Target, a DUF1801 domain-containing protein from Xanthocytophaga: MTVLDYIYEQPKELQPILLTLRHLILDSSPQVQEHFDGVPFYTYHRLFCYLNITKTHVTLGMCQGRNLSNEQGILTGNGKQVKHIVVKSLQTIPTTGIREILQEALLVNELHEETKKRKKRQKHSQN

Starting nanobody (VHH): DVQLVESGGGLVQPGGSLRLSCAASESISSNTWMAWYRQGPGEQRELVAVITGGGRARYADSVKGRFTISRDNAKNMVYLLMSNLRPEDTAVYYCNRYNKDPWGQGTQVTVSS

Computed backbone of the complex, before any changes:
């Protein structure tokens, strides 16, 4: 099942929201990879974000949410790792804030990856 | 389309300091995130520092506490102040908009005694 197949199976009211959020996610970087396992999820070096729904709204989950500044004030949730953005209608999508959060999350994942690469180089050269 | 020109590289002893400059050919939006990257001999290009439109900075662990990124939007400039330099900092340094193509020529930094 593709992510698009999944989206078109959801309630008609939620489909435009899902498509808009999917576009924002994929537009954030050409290196973002799209996957499906029960829900659409995305990777950039590691887990990046996912889309989930309730009967009435869409949730954009940020997998490294604890490391995001939330300057925009739209990240919610009391989880230790994941924070999320609740989107209830197409007209209320906080597009600018979402783009900024996605850009910050790309940065968080990239800096983590650079730390891993440098540790591998140091371990290799010490041997 | 904005052109970015890096300068200020050179040869420096370990423990020394350098200030890199990045000049933009035209105004950069205050919402555009700017970054410094580097590529050492035989290595892939890596992210060093990012400064947001609001002036908040984030750094790679390898340079945290030693490097400072800054920007002057009125002058269309981005800077990287490098202190306590180490031989491992030897690389070509590139300025760019965060996560955007294409790349400029870069400026060479060589840390050697």
């Amino acid at each position: 099942m593709t992510v698009l197949d999944y989206i078109y199976e959801q309630p008609k009211e939620l489909q435009p929201i899902l498509l808009t959020l999917r576009h924002l996610i994929l537009d954030s970087s050409p290196q973002v990879q799209e996957h499906f396992d029960g829900v659409p999820f995305y990777t950039y070096h590691r887990l990046f974000c996912y889309l989930n729904i309730t009967k009435t709204h869409v949730t954009l989950g940020m997998c490294q949410g604890r490391n995001l500044s939330n300057e925009q004030g739209i990240l919610t949730g009391n989880g230790k790792q994941v924070k999320h953005i609740v989107v209830k209608s197409l007209q209320t999508i906080p597009t600018t804030g979402i783009r900024e959060i996605l850009q910050e999350a790309l940065l968080v994942n990239e800096l983590h990856e650079e730390t891993k690469k440098r540790k591998k180089r140091q371990k290799h050269s010490q041997n | 389309d904005v052109q970015l020109v890096e300068s200020g590289g050179g040869l420096v002893q370990p423990g020394g300091s350098l200030r890199l400059s990045c000049a933009a050919s035209e105004s950069i939006s205050s919402n555009t995130w700017m970054a410094w990257y580097r590529q050492g001999p035989g290595e892939q290009r890596e992210l060093v520092a990012v400064i947001t439109g609001g002036g908040r900075a984030r750094y790679a662990d390898s340079v945290k506490g030693r490097f400072t990124i800054s920007r002057d939007n009125a002058k269309n400039m981005v800077y990287l102040l490098m202190s306590n330099l180490r031989p491992e900092d030897t690389a070509v340094y590139y300025c760019n908009r965060y996560n955007k193509d294409p790349w400029g020529q870069g400026t060479q930094v060589t840390v050697s005694s």

The site lay mainly along a helical stretch of the target, where Leu107 and Leu111 sat among Glu104, Glu110 and Glu114, with Ser69 and Glu71 in a nearby loop. The nanobody's CDRs gathered around target Glu104 and Leu107, while its framework reached Arg118 and Arg121. Numbering is sequential along each chain, not an antibody scheme. All structures and binding changes here came from a model's predictions of each variant's interface, and none was measured.

## Variant 1: positions 50, 58 and 98

Replacing three binder residues, Val50Ser, Arg58Tyr and Tyr98Phe, made predicted affinity far lower than at the start. All three original side chains had rested against target Leu107, with Arg58 also salt-bridged to Glu104 and Tyr98 hydrogen-bonded to Glu110. The variant could not be placed reliably, and no single replacement could be blamed.

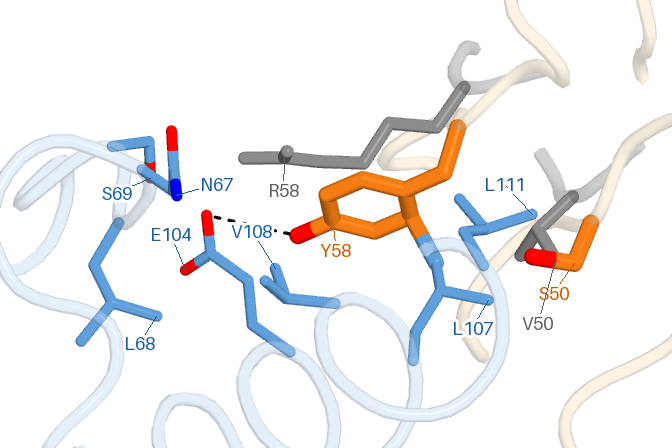
Arg58Tyr and Val50Ser near target Glu104 and Leu107, with old side chains gray, new ones orange and target residues blue. Only one of the repeated predictions is pictured each time, with dashes for its possible hydrogen bonds; some don't hold up in repeat predictions, and the text doesn't count them.

## Variant 2: positions 33, 56 and 99

Trp33Asn, Arg56Ser and Asn99Glu together were computed to be strongly unfavorable. Originally, Trp33 in CDR1 covered target Gln103 and Glu104, Arg56 in CDR2 paired with Glu71, and Asn99 in CDR3 hydrogen-bonded to the target's Ser28 backbone. The new pose was too uncertain to show which change mattered.

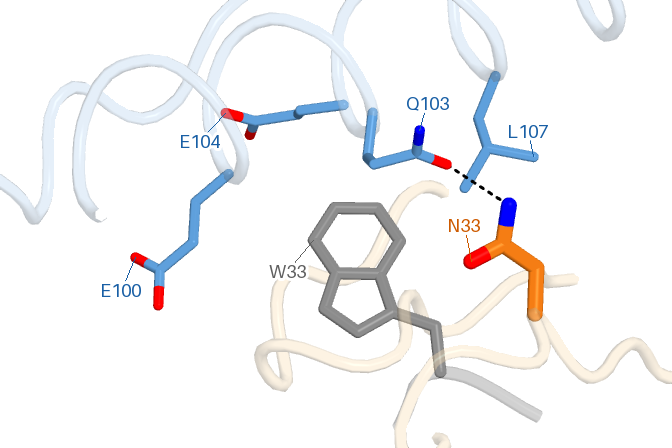
Trp33Asn beside target Gln103 and Glu104.

## Variant 3: position 98

With Tyr98Pro alone, predicted affinity was lower. The tyrosine had lain across target Gln103, Leu106 and Leu107, hydrogen-bonding to Glu110 and the Leu107 backbone. Proline has neither an aromatic ring nor a hydroxyl, a plausible cause, though no dependable pose emerged.

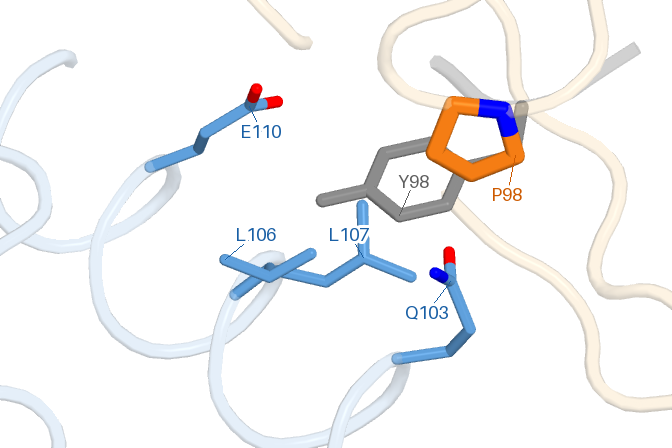
Tyr98Pro facing target Leu106, Leu107 and Glu110.

## Variant 4: positions 33, 50 and 58

The combination of Trp33His, Val50Met and Arg58Thr gave much lower predicted affinity. It altered much of the surface that had covered target Gln103, Glu104 and Leu107. Disrupted packing was a reasonable guess, but the model settled on no clear binding mode.

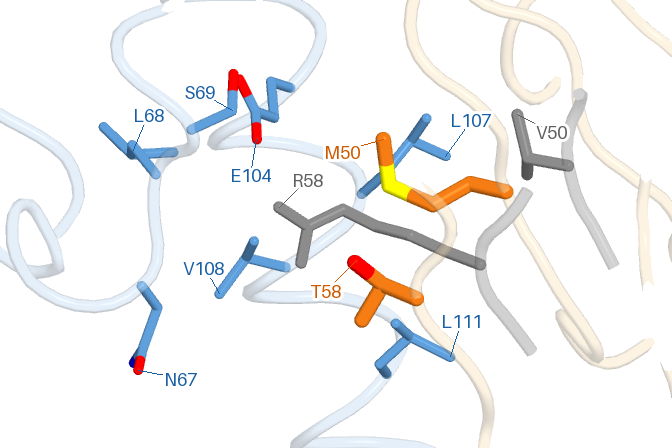
Arg58Thr and Val50Met near target Asn67, Glu104 and Leu107.

## Variant 5: position 98

Tyr98Leu was computed to be highly unfavorable, and its placement was uncertain. Leucine is hydrophobic but cannot reproduce tyrosine's flat ring or its hydrogen bond to target Glu110. Apparently, hydrophobicity alone was not enough beside target Leu107.

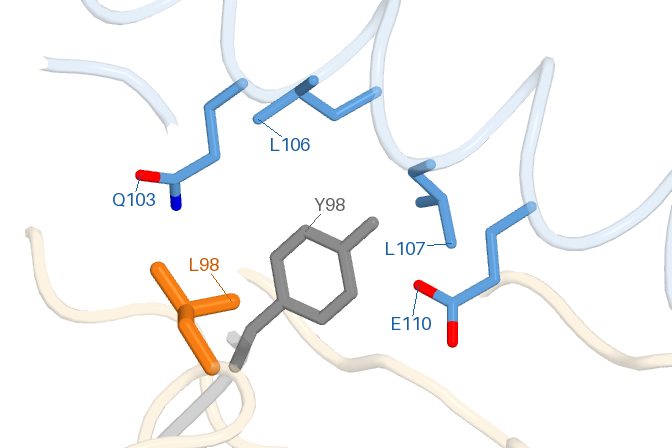
Tyr98Leu laid onto the earlier design's pose, beside target Leu107 and Glu110.

## Variant 6: position 99

Predicted affinity was higher with Asn99Arg, which became the current lead. Asparagine had bonded to the backbone of target Ser28. Arginine instead hydrogen-bonded to target Ser29 and Tyr44 and leaned on Leu106, probably helped by its longer reach. Binder Arg56 also gained contact with target Ser69.

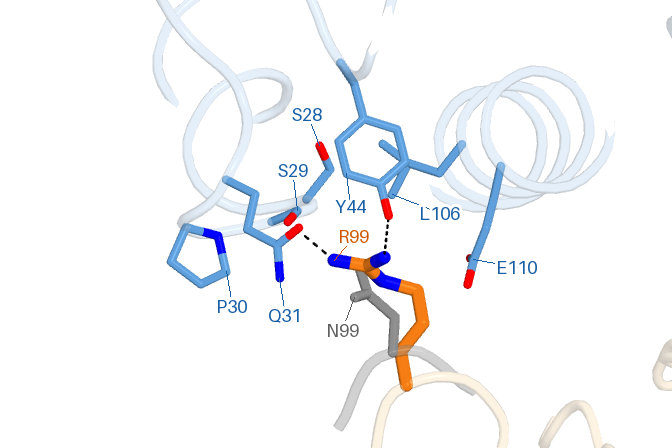
Asn99Arg among target Ser28, Ser29, Tyr44 and Leu106.

## Variant 7: positions 33 and 58

Adding Trp33Phe and Arg58Tyr to the current lead left predicted affinity far lower. Trp33 had spanned target Gln103, Glu104 and Leu107, and Arg58 had also engaged Glu104 and Leu107. A smaller ring at 33 might have covered the helix less well, but there was no trustworthy pose to check, and the two effects were not separated.

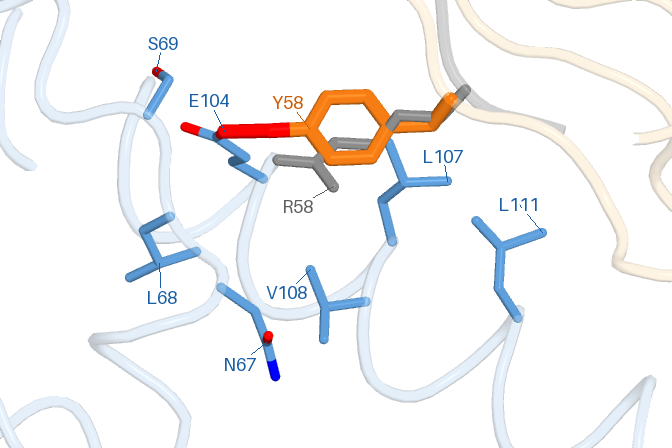
Arg58Tyr near target Asn67, Glu104 and Leu107.

## Variant 8: position 58

Arg58Lys was computed to be unfavorable. Like arginine, lysine formed a salt bridge with target Glu104, bonded to the Asn67 backbone and lay against Leu107, and it also reached Val108. These contacts did not explain the decline, although keeping the charge was evidently insufficient.

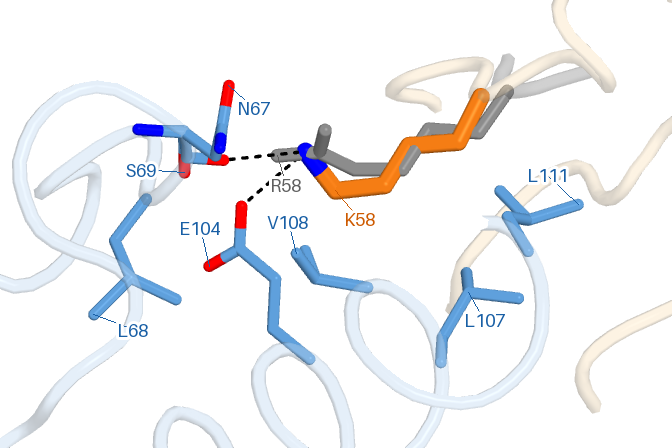
Arg58Lys beside target Asn67, Glu104 and Val108.

## Variant 9: position 56

Arg56Gln left predicted affinity essentially unchanged and was not kept. The salt bridge to target Glu71 became a hydrogen bond with some packing, while binder Arg99 lost contact with target Leu106. The positive charge at 56 appeared dispensable.

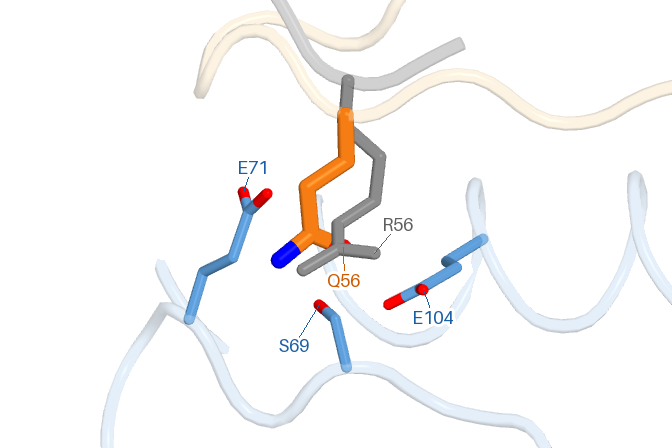
Arg56Gln next to target Ser69 and Glu71.

## Variant 10: positions 54 and 58

Gly54Ser with Arg58Tyr was computed to be favorable, and both entered the current lead. Glycine had lacked a stable partner, whereas Ser54 hydrogen-bonded to target Glu71. Tyr58 exchanged the salt bridge with target Glu104 for a hydrogen bond and still covered Leu107. Neither replacement could take sole credit, but the result suggested that Tyr58's effect depended on its companions, which had differed in variants 1 and 7.

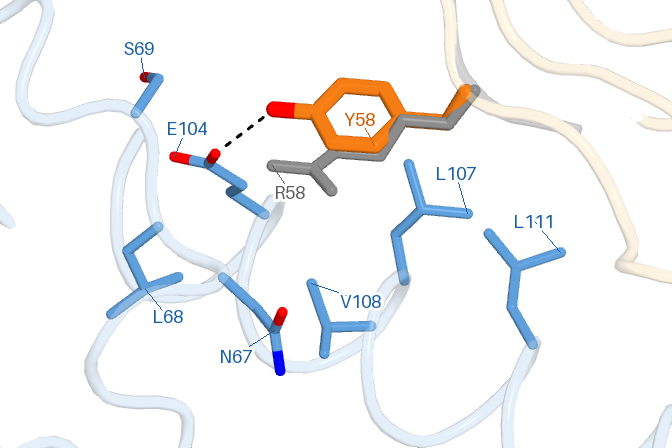
Arg58Tyr with target Glu104, Leu107 and Val108.

## Variant 11: position 58

After Tyr58His, predicted affinity was lower. Histidine preserved the hydrogen bond to target Glu104 and the packing against Glu104 and Leu107, so local contacts offered little explanation. Farther away, binder Tyr98 shifted its packing from target Gln103 to Glu110, and Arg99 lost its bond to target Ser29.

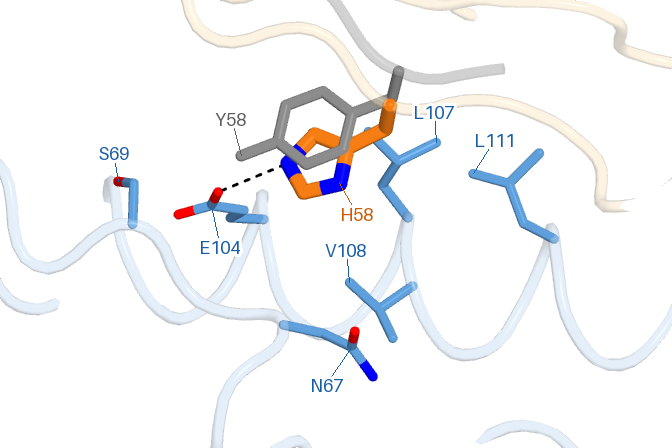
Tyr58His facing target Glu104 and Leu107.

## Variant 12: position 59

Tyr59Phe was computed to be roughly neutral, so the current lead stayed. Either ring at this CDR2 position only grazed target Leu111, suggesting that the hydroxyl contributed little to the interface.

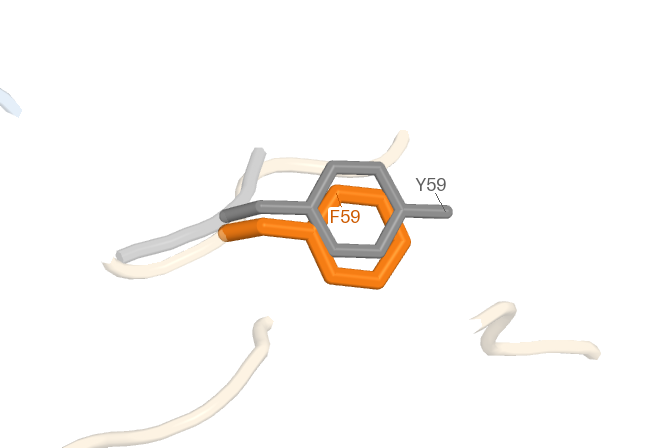
Tyr59Phe, with no target residue close enough to be drawn.

## Variant 13: position 56

Arg56Gly gave higher predicted affinity and was carried forward. Arginine had rested on target Ser69 and Glu71, which glycine hardly reached. Binder Trp33 gained packing and a hydrogen bond with target Glu100, and binder Thr52 met Glu104. In exchange, binder Trp33, Leu47 and Ser54 lost contacts with target Leu107, Glu110 and Glu71, respectively. Less bulk or a more flexible backbone may have let CDR2 settle differently against the helix.

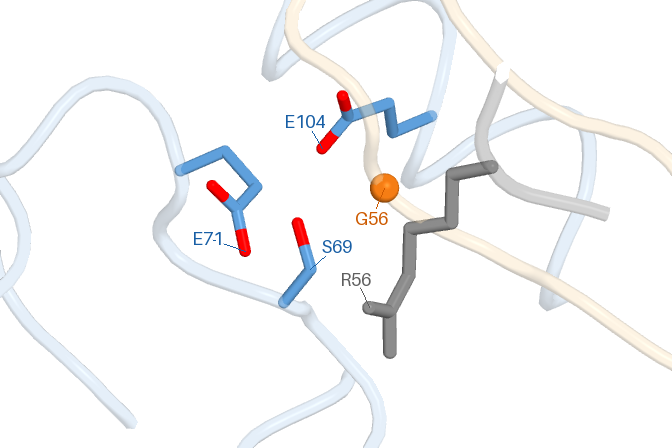
Arg56Gly near target Ser69, Glu71 and Glu104.

## Variant 14: position 58

Tyr58His, now in the Gly56 background, was again computed to be unfavorable. In the current lead, tyrosine touched target Leu68 and Val108 and hydrogen-bonded to the Ser69 backbone, besides engaging Glu104 and Leu107. Histidine kept only the Glu104 and Leu107 contacts, and binder Trp33 lost its bond to target Glu100. The smaller ring seemed too short to bridge helix and loop.

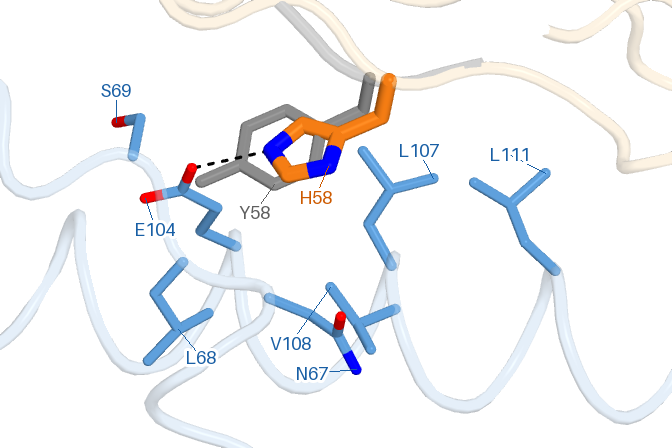
Tyr58His among target Leu68, Ser69, Glu104 and Val108.

## Variant 15: positions 31, 54 and 57

Asn31Ser, Ser54Arg and Ala57Leu together produced higher predicted affinity, and all three joined the current lead. Ser54 had by then been hydrogen-bonding to target Glu100. Arginine formed a salt bridge there and lay along Glu71 and Gln72, a sensible match for an acidic patch. Framework Glu43 gained a salt bridge with target Arg121, while binder Trp33 and Gly53 let go of Glu100. Positions 31 and 57 had no consistent target contact before or after, making Arg54 the likeliest contributor, though it was never tested alone.

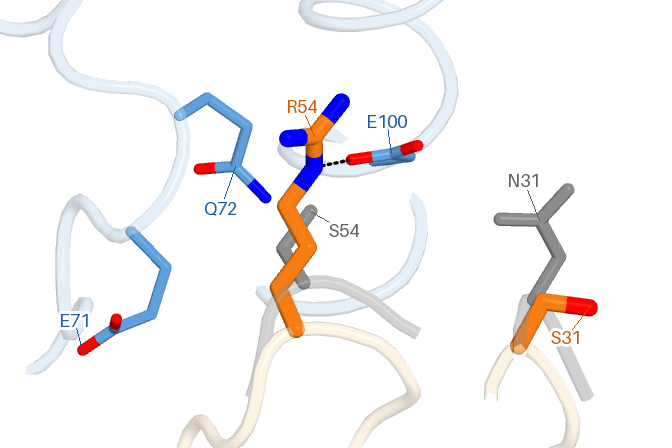
Ser54Arg and Asn31Ser, shown with target Glu71, Gln72 and Glu100.

## Variant 16: positions 58 and 98

Predicted affinity was far lower with Tyr58Phe and Tyr98Trp. Both new rings still met target Leu107, but Phe58 lost the hydrogen bonds to Glu104 and the Ser69 backbone, along with the Leu68 contact. Trp98 touched target Gln103 but lacked the bond to Glu110, and binder Thr52 came away from Glu104. This pointed to the tyrosine hydroxyls, without showing which mattered more.

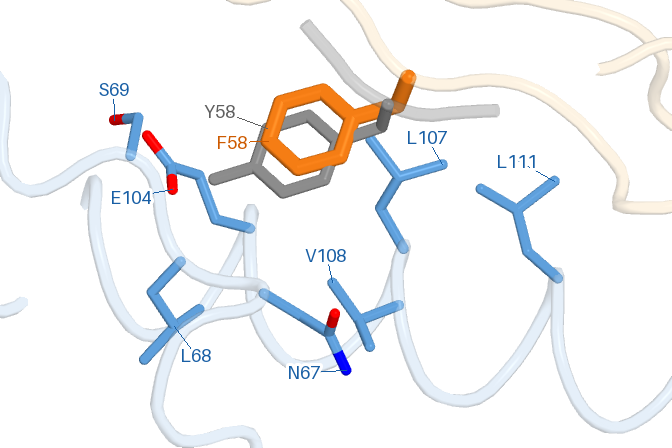
Tyr58Phe beside target Leu68, Ser69, Glu104 and Leu107.

## Variant 17: positions 55 and 59

The pair Gly55Glu and Tyr59Trp was computed to be unfavorable. Before and after, these CDR2 positions merely brushed target Glu71 and Leu111, respectively. Framework Glu43 and Glu46 lost their salt bridges to target Arg121, although Glu46 also moved away from the like-charged target Glu114. Repulsion near Glu71 or extra bulk at 59 might have shifted the nanobody.

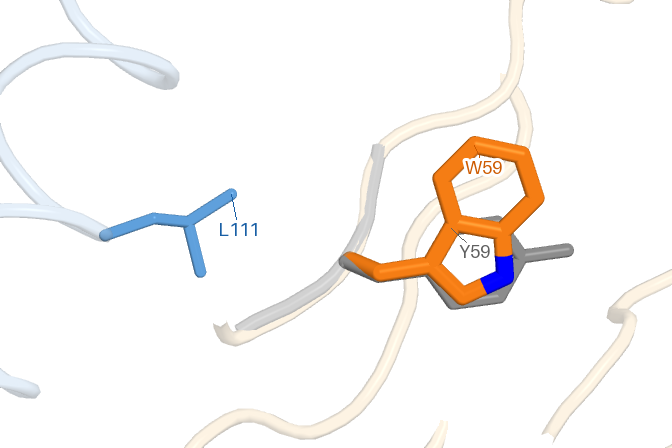
Tyr59Trp near target Leu111.

## The resulting design

Variant 15 was the best overall, with a confidently modelled interface and far higher predicted affinity than the start. Its net replacements were Asn31Ser, Gly54Arg, Arg56Gly, Ala57Leu, Arg58Tyr and Asn99Arg.

Final sequence: DVQLVESGGGLVQPGGSLRLSCAASESISSSTWMAWYRQGPGEQRELVAVITGRGGLYYADSVKGRFTISRDNAKNMVYLLMSNLRPEDTAVYYCNRYRKDPWGQGTQVTVSS

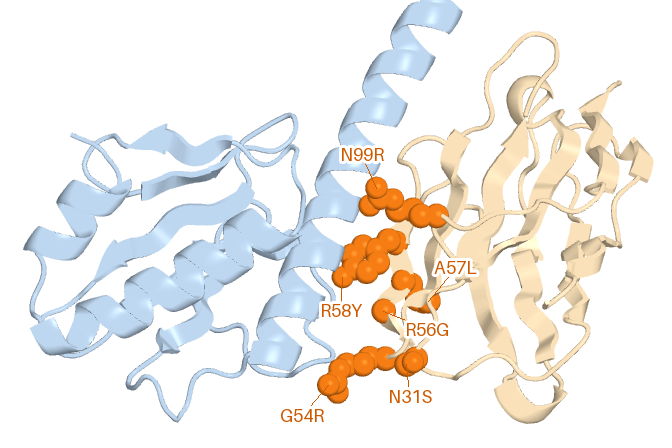
The whole final complex, with the target pale blue, the binder pale orange and side chains that differ from the start as orange spheres.

The predictions favored a binder that covered target Leu107 while hydrogen-bonding to the glutamates around it. Binder Trp33, Val50, Tyr58 and Tyr98 supplied that cover, with the tyrosines also bonding to target Glu104 and Glu110. Around this core, they favored glycine at 56 and, as part of a combined change, arginine at 54 facing target Glu100. Arginine at 99 helped when introduced, although its contacts did not persist in the final model. Framework Leu47 covered target Leu111, and the acidic Glu43 and Glu46 complemented the target's Arg118 and Arg121 region.

The predictions argued against proline or leucine at 98, lysine or histidine at 58, exchanging both tyrosines for other aromatics, and pairing Glu55 with Trp59. Every variant that altered Trp33 or Val50 also had far lower predicted affinity, so keeping them looked prudent, though neither was changed alone.